# Fitting a helical minibinder to a DUF302 protein

How does a binder recognize a surface that is both oily and charged? On this DUF302 domain-containing protein from Alphaproteobacteria, a strand offers a tryptophan, aliphatic side chains and backbone groups available for hydrogen bonding, with an aspartate, a histidine and an arginine nearby. A partner has to cover the nonpolar surface without leaving the polar groups buried and unpaired.

Target sequence: MTKAALQTVAFSESGTAATSFQRALSSTLPVEEIVTRLKDRILAADLWVLHEINPQMLLHRGGYDIGPARQILFFHPRLMSRLLAADSAALLEVPLKFAVIGFREGRTELRWLDPGKAFARYRSPALAALGDELADVCESIVAGLDP

Starting binder, 94 residues: SSPEEARRIALEMIRELKRLIEKTQRSGSIEDLQKVIGTIVKLEEGRPAPIRRILNRMGQIALNAAQAGDPEVLAAALEELMEYAEEVERMLEQ

A model of the two together, with the target as the first chain:
């Protein structure tokens, strides 16, 4: 079995902002630049980058060739403590995540789950308030990405 | 608590943080690094934005070092953490 043979998989060209539960932005900056800016702005928002997943690298190891993609997982212990105190069932919803995809036409797409909508599904008013706060934080982080 | 009391407590905590960093430099242990991270998180709470941003960066550096599992990465991170801790101490002392 040769490991040099790769199967090319093209990203679907779904319309941006097609879902009511996600926020989305488009940019002409390459994926790597968006990722660098995201990590800097997450830190500036008093949060930590907890993990970075590179689907392009993972799929390449599996024999697939795809365009650039990155997932940035972020949160912070002080917010985790608030979330668990408010409703431990919401552990499923964190860490927060940005997904970044580079399309062939040079468009980079950034997506994230709206924490305000995600957390509002739980019955805790404290969790709903945290969700609204984090939604504003996410908007602030992305507002400065592509001046 | 009063602003002077909060500053005094923060100074005590940053000095303890420096001692924990030094201990971790000698031990090289993940357990000691975890104590460093915990102290950063506690110290960060309630600080003015300039100090909080430095402490948050310190936390990111420490987390990255813990995840790397590489003694050279840990050693470099601890040196950087000490430099930032000394800066925070100077800011608290005015």
């Amino acid at each position: 079995m040769t490991k040099a043979a790769l199967q090319t998989v093209a990203f679907s060209e779904s319309g941006t902002a097609a879902t009511s539960f996600q926020r989305a932005l488009s940019s002409t900056l390459p994926v790597e630049e968006i990722v660098t800016r995201l990590k800097d702005r997450i830190l500036a928002a008093d949060l930590w980058v907890l993990h970075e997943i590179n689907p392009q690298m993972l799929l390449h190891r599996g024999g697939y060739d795809i365009g650039p993609a990155r997932q940035i997982l972020f949160f912070h212990p002080r917010l985790m403590s608030r979330l668990l105190a408010a409703d431990s069932a919401a552990l499923l919803e964190v860490p927060l995540k940005f997904a970044v995809i580079g399309f062939r036409e040079g468009r980079t797409e950034l997506r994230w789950l709206d924490p305000g909508k995600a957390f509002a599904r739980y019955r805790s008013p404290a969790l709903a308030a945290l969700g609204d706060e984090l939604a504003d934080v996410c908007e602030s982080i992305v507002a400065g990405l592509d001046p | 608590s009063s602003p002077e009391e909060a500053r005094r407590i923060a100074l005590e905590m940053i000095r303890e943080l420096k001692r924990l960093i030094e201990k971790t430099q000698r031990s090289g242990s993940i357990e000691d690094l975890q104590k460093v991270i915990g102290t950063i998180v506690k110290l960060e709470e309630g600080r003015p934005a300039p100090i909080r941003r430095i402490l948050n960066r310190m936390g990111q550096i420490a987390l990255n070092a813990a995840q790397a599992g590489d003694p050279e990465v840990l050693a470099a991170a601890l040196e950087e953490l000490m430099e930032y801790a000394e800066e925070v101490e100077r800011m608290l002392e005015q």

All structures and outcomes here come from computation, and none has been measured experimentally.

The binder meets the target with its second and third helices. Its I37, V41, Q60 and L63 surround target W48, while N56 hydrogen-bonds to that residue. Binder R52 forms a salt bridge with target D46, as does binder E44 with target R78. Every edit is made to the binder and judged against the running best.

## 1. N64D

What does N64D do by adding a negative charge to helix 3? The calculation finds essentially no change. Neither the asparagine nor the aspartate keeps a steady contact with the target, so the charge has no evident partner. The starting design remains the running best.

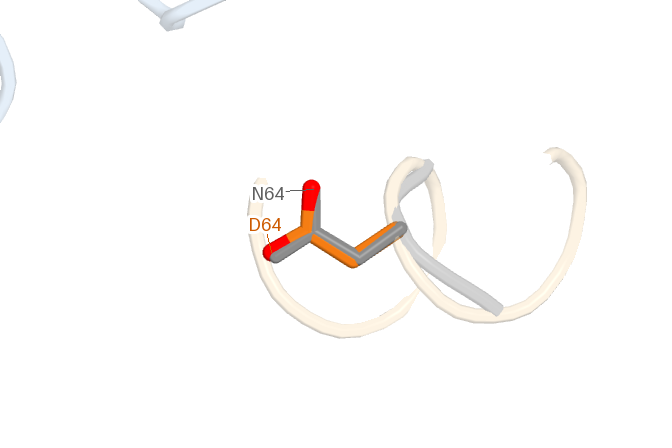
N64D is shown with no target residue near enough to draw; in the close-ups, old side chains are gray, new ones orange and target residues blue. Only one of the repeated predictions is pictured each time, with dashes for its possible hydrogen bonds; a bond that most other predictions lack is treated as absent in the text.

## 2. I37M + N56L

How does the binder fare with I37M + N56L? The pair gives a predicted loss and is dropped. In helix 2, I37 lies against target W48, which methionine only grazes. In helix 3, leucine keeps the backbone hydrogen bond to W48 and the packing on target D46, but cannot reproduce the asparagine's side-chain bonds to W48 and the backbone of target L43 and L47. Either edit could be responsible.

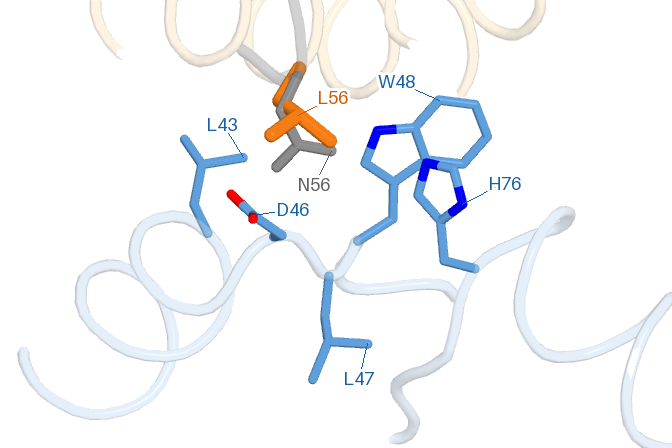
N56L is shown with target L43, D46, L47, W48 and H76.

## 3. K35A + R53H

What happens when K35A + R53H replaces two long, basic side chains? The calculation favors the pair, which becomes the running best. Position 35 in helix 2 has no steady target contact before or after. In helix 3, R53 only brushes target D46, whereas H53 hydrogen-bonds to it. Binder N56 also exchanges its bonds to the backbone of target L43 and L47 for one to target H76. The histidine is the likelier cause, though this step cannot separate the edits.

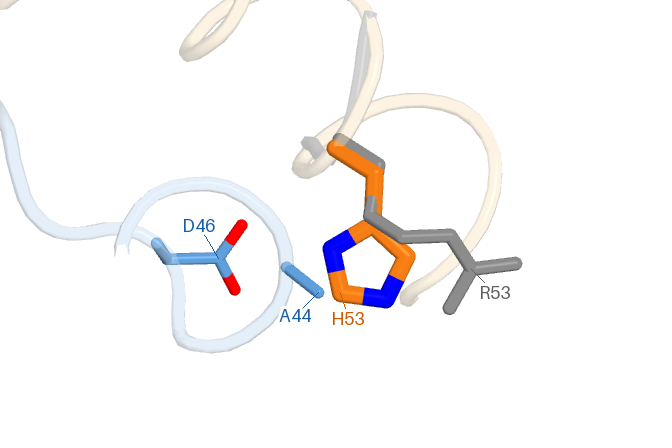
R53H is shown with target A44 and D46.

## 4. H53R

What if H53R restores the arginine while A35 stays? This edit is expected to reduce affinity, so H53 is retained. The arginine skims target A44 and D46 without the hydrogen bond, and the return of N56's earlier bonds to the target backbone does not compensate. This isolates the histidine's contribution and suggests that a well-placed hydrogen bond matters more here than a nearby positive charge.

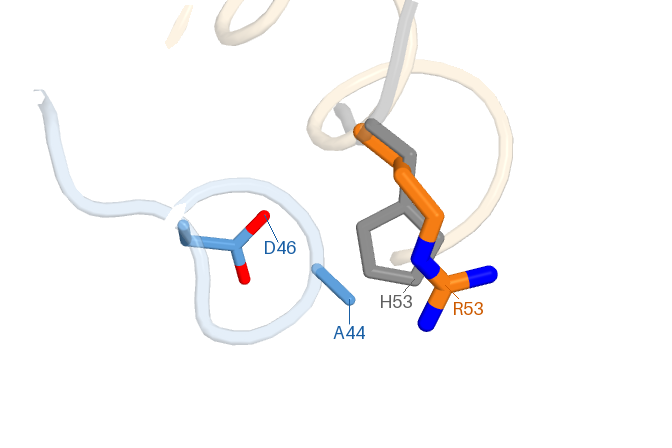
H53R is shown with target A44 and D46.

## 5. N56F

How does an aromatic ring, introduced by N56F, suit helix 3? It is disfavored by the calculation and set aside. Phenylalanine rests against target D46 and H76, but loses the side-chain hydrogen bonds to W48 and H76. Binder H53 also loses its bond to D46. The ring seems a poor substitute for an amide among these polar partners.

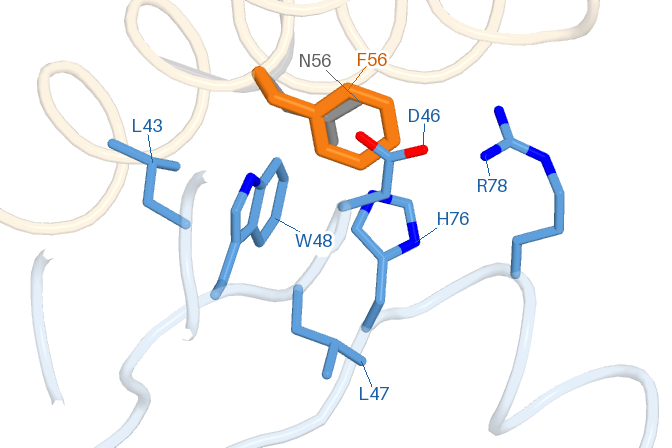
N56F is shown with target L43, D46, L47, W48, H76 and R78.

## 6. R52H + R57M

What follows when R52H + R57M replaces two arginines in helix 3? The result is a predicted loss, and both arginines stay. H52 hydrogen-bonds to target D46 in place of the salt bridge, while neighboring H53 loses its own bond. M57 gives up the arginine's packing against target L43. Either change could account for the result.

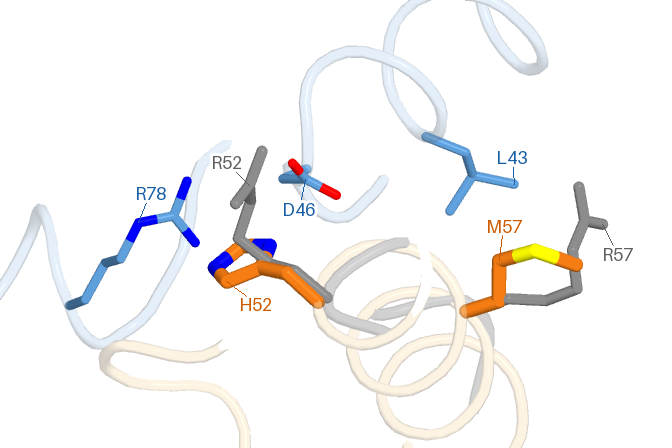
R52H and R57M are shown with target L43, D46 and R78.

## 7. E45K + G59R

What about the positive charges added by E45K + G59R? They bring a large predicted loss, with no reliably modelled complex, and are discarded. In the running best, E45 sits in the loop after helix 2, just touching target R78, and G59 in helix 3 lies close to target W48. Lysine might repel R78, and arginine might not fit in glycine's place, but neither explanation is tested separately.

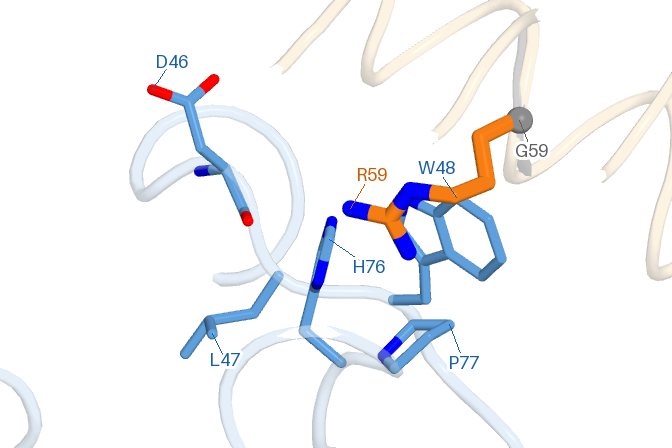
G59R is laid onto the earlier design's pose, with target D46, L47, W48, H76 and P77.

## 8. Q67L

Does Q67L, farther along helix 3, change the picture? It is expected to reduce affinity, so glutamine is kept. Q67 hydrogen-bonds to the backbone of target L50, whereas leucine makes no steady contact. Binder L63 also loses its packing on L50. Although the target residue is hydrophobic, the part offered to position 67 is polar, which probably explains the preference.

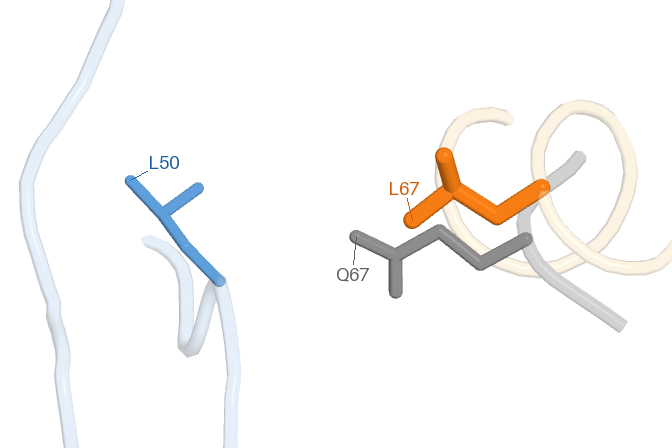
Q67L is shown with target L50.

## 9. I37L + V41I

How do the conservative edits I37L + V41I fare in helix 2? The calculation disfavors them, and the running best stands. Position 37 still meets target W48, and position 41 still meets W48 and P77. The contacts do not explain the loss.

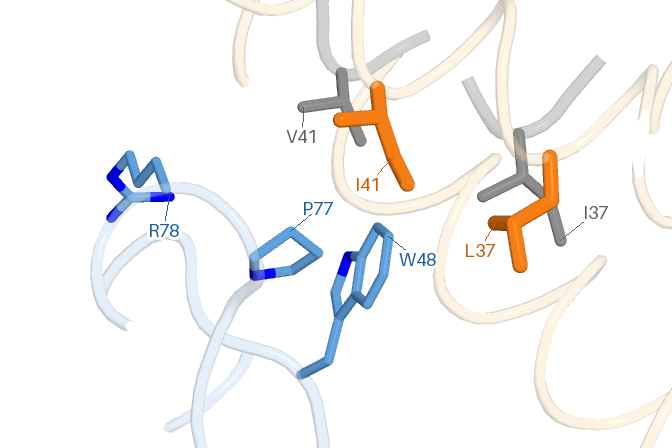
V41I and I37L are shown with target W48, P77 and R78.

## 10. R57Y + G59L

What comes of R57Y + G59L in helix 3? The pair is expected to reduce affinity sharply and is not kept. No trustworthy complex emerges, so the new contacts are unknown. Originally, R57 lies against target L43 and G59 grazes target W48. As in step 7, crowding at position 59 is plausible, but both variants carry another edit.

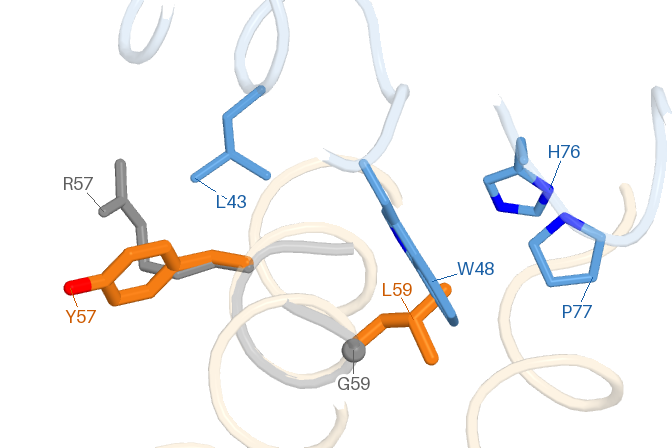
R57Y and G59L are laid onto the earlier design's pose, with target L43, W48, H76 and P77.

## 11. E45M + L63A

What is the effect of E45M + L63A? The calculation strongly disfavors the pair, leaving the running best unchanged. Methionine loses the loop's light contact with target R78. In helix 3, leucine spans target W48 and L50, but alanine reaches only W48, and binder I37 loses its hold on that tryptophan. Thinner hydrophobic packing is a likely cause, although the loop edit may contribute.

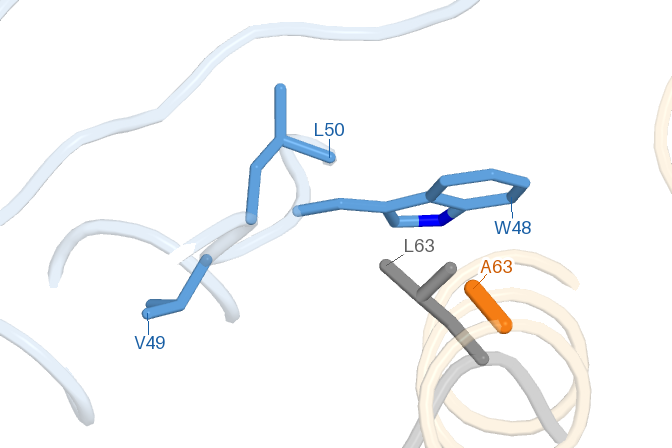
L63A is shown with target W48, V49 and L50.

## 12. N56K

With target D46 nearby, what does N56K do? It causes a large predicted loss and is dropped. N56 packs against D46 and hydrogen-bonds to target W48 and H76, while the lysine variant yields no dependable binding arrangement. A long, charged side chain probably cannot satisfy the same partners in that space.

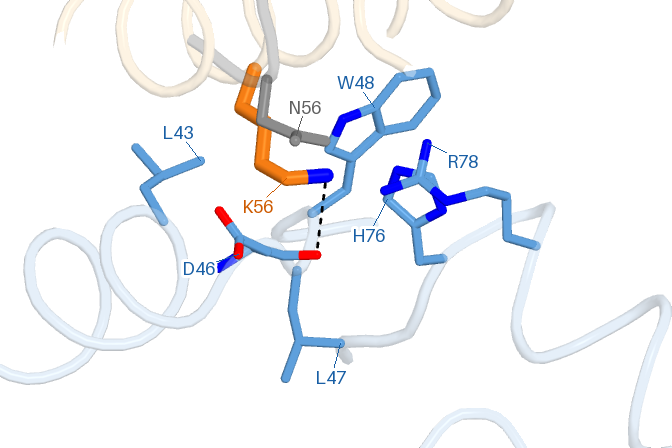
N56K is shown with target L43, D46, L47, W48, H76 and R78.

## 13. E45D

What happens when E45D shortens the loop's acidic side chain? This is a predicted gain, and it joins A35 and H53 in the running best. Glutamate only grazes target R78, whereas aspartate packs against it, and binder E44 gains contact with target H76. Since the charge is unchanged, a better fit is the likely reason.

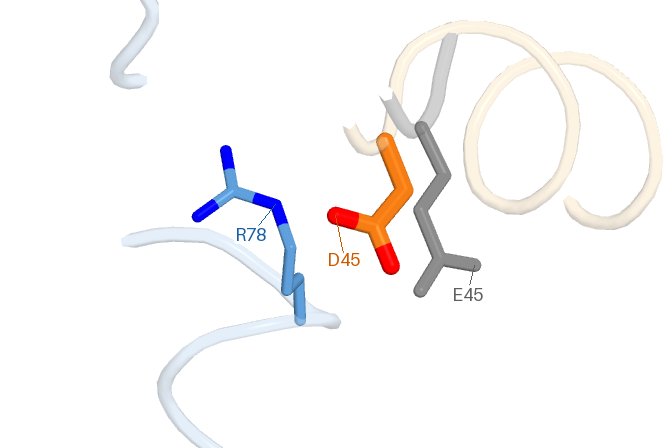
E45D is shown with target R78.

## 14. N56Q

And if N56Q lengthens the amide side chain by one carbon? Affinity is expected to fall steeply, so asparagine stays. In the running best, N56 hydrogen-bonds to target D46, W48 and H76, but with glutamine the complex cannot be placed with confidence. The functional group is the same, which suggests that its reach is critical.

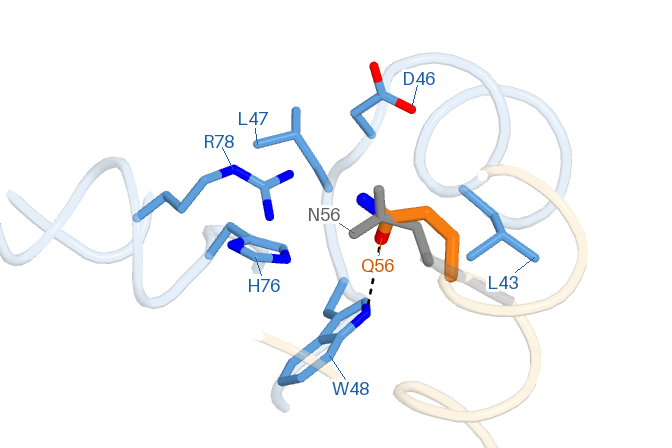
N56Q is shown with target L43, D46, L47, W48, H76 and R78.

## 15. I37V + N56E

How does I37V + N56E compare? It is strongly disfavored by the calculation, gives no reliable complex and is discarded. Valine offers less surface for target W48 than isoleucine does. Glutamate has glutamine's length and would bring a negative charge near target D46. The glutamine result makes position 56 the main suspect, without clearing the valine.

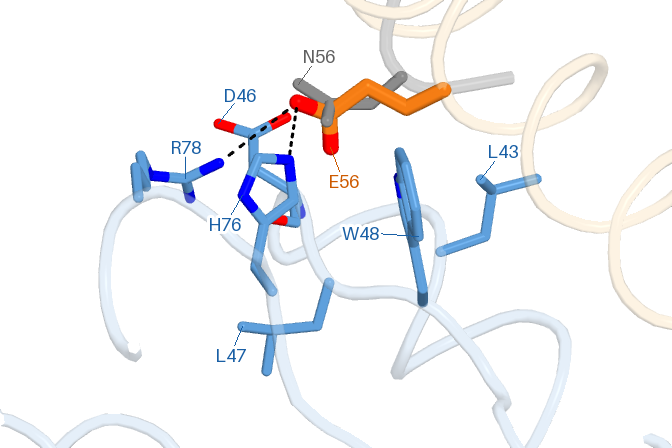
N56E is shown with target L43, D46, L47, W48, H76 and R78.

## What this target wants

The best design overall carries K35A + E45D + R53H. Its interface is modelled with confidence, and it shows a large predicted gain over the start.

Final binder: SSPEEARRIALEMIRELKRLIEKTQRSGSIEDLQAVIGTIVKLEDGRPAPIRHILNRMGQIALNAAQAGDPEVLAAALEELMEYAEEVERMLEQ

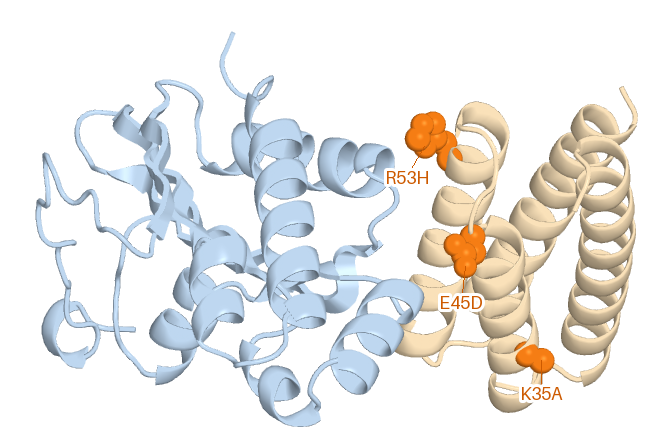
The final complex shows the target in pale blue and the binder in pale orange, with side chains that differ from the start as orange spheres.

The predictions favor a hydrophobic cradle for target W48, formed by binder I37, V41 and L63, with L63 also covering target L50. Binder R57 lies against target L43, while Q60 and Q67 supply hydrogen bonds to the strand backbone at target V49 and L50.

Among the polar groups, the calculations favor a short, neutral amide at binder position 56, where N56 links target D46, W48 and H76. Binder R52 and H53 meet D46 with a salt bridge and a hydrogen bond. Target R78 is served by acidic side chains, with E44 forming a salt bridge and the shorter D45 packing alongside.

The predictions argue against longer, charged or hydrophobic replacements for N56, arginine at position 53 and leucine at position 67. Evidence from paired edits also cautions against enlarging G59, shrinking L63, removing the acid at position 45, replacing R52 and R57, or reshaping I37 and V41.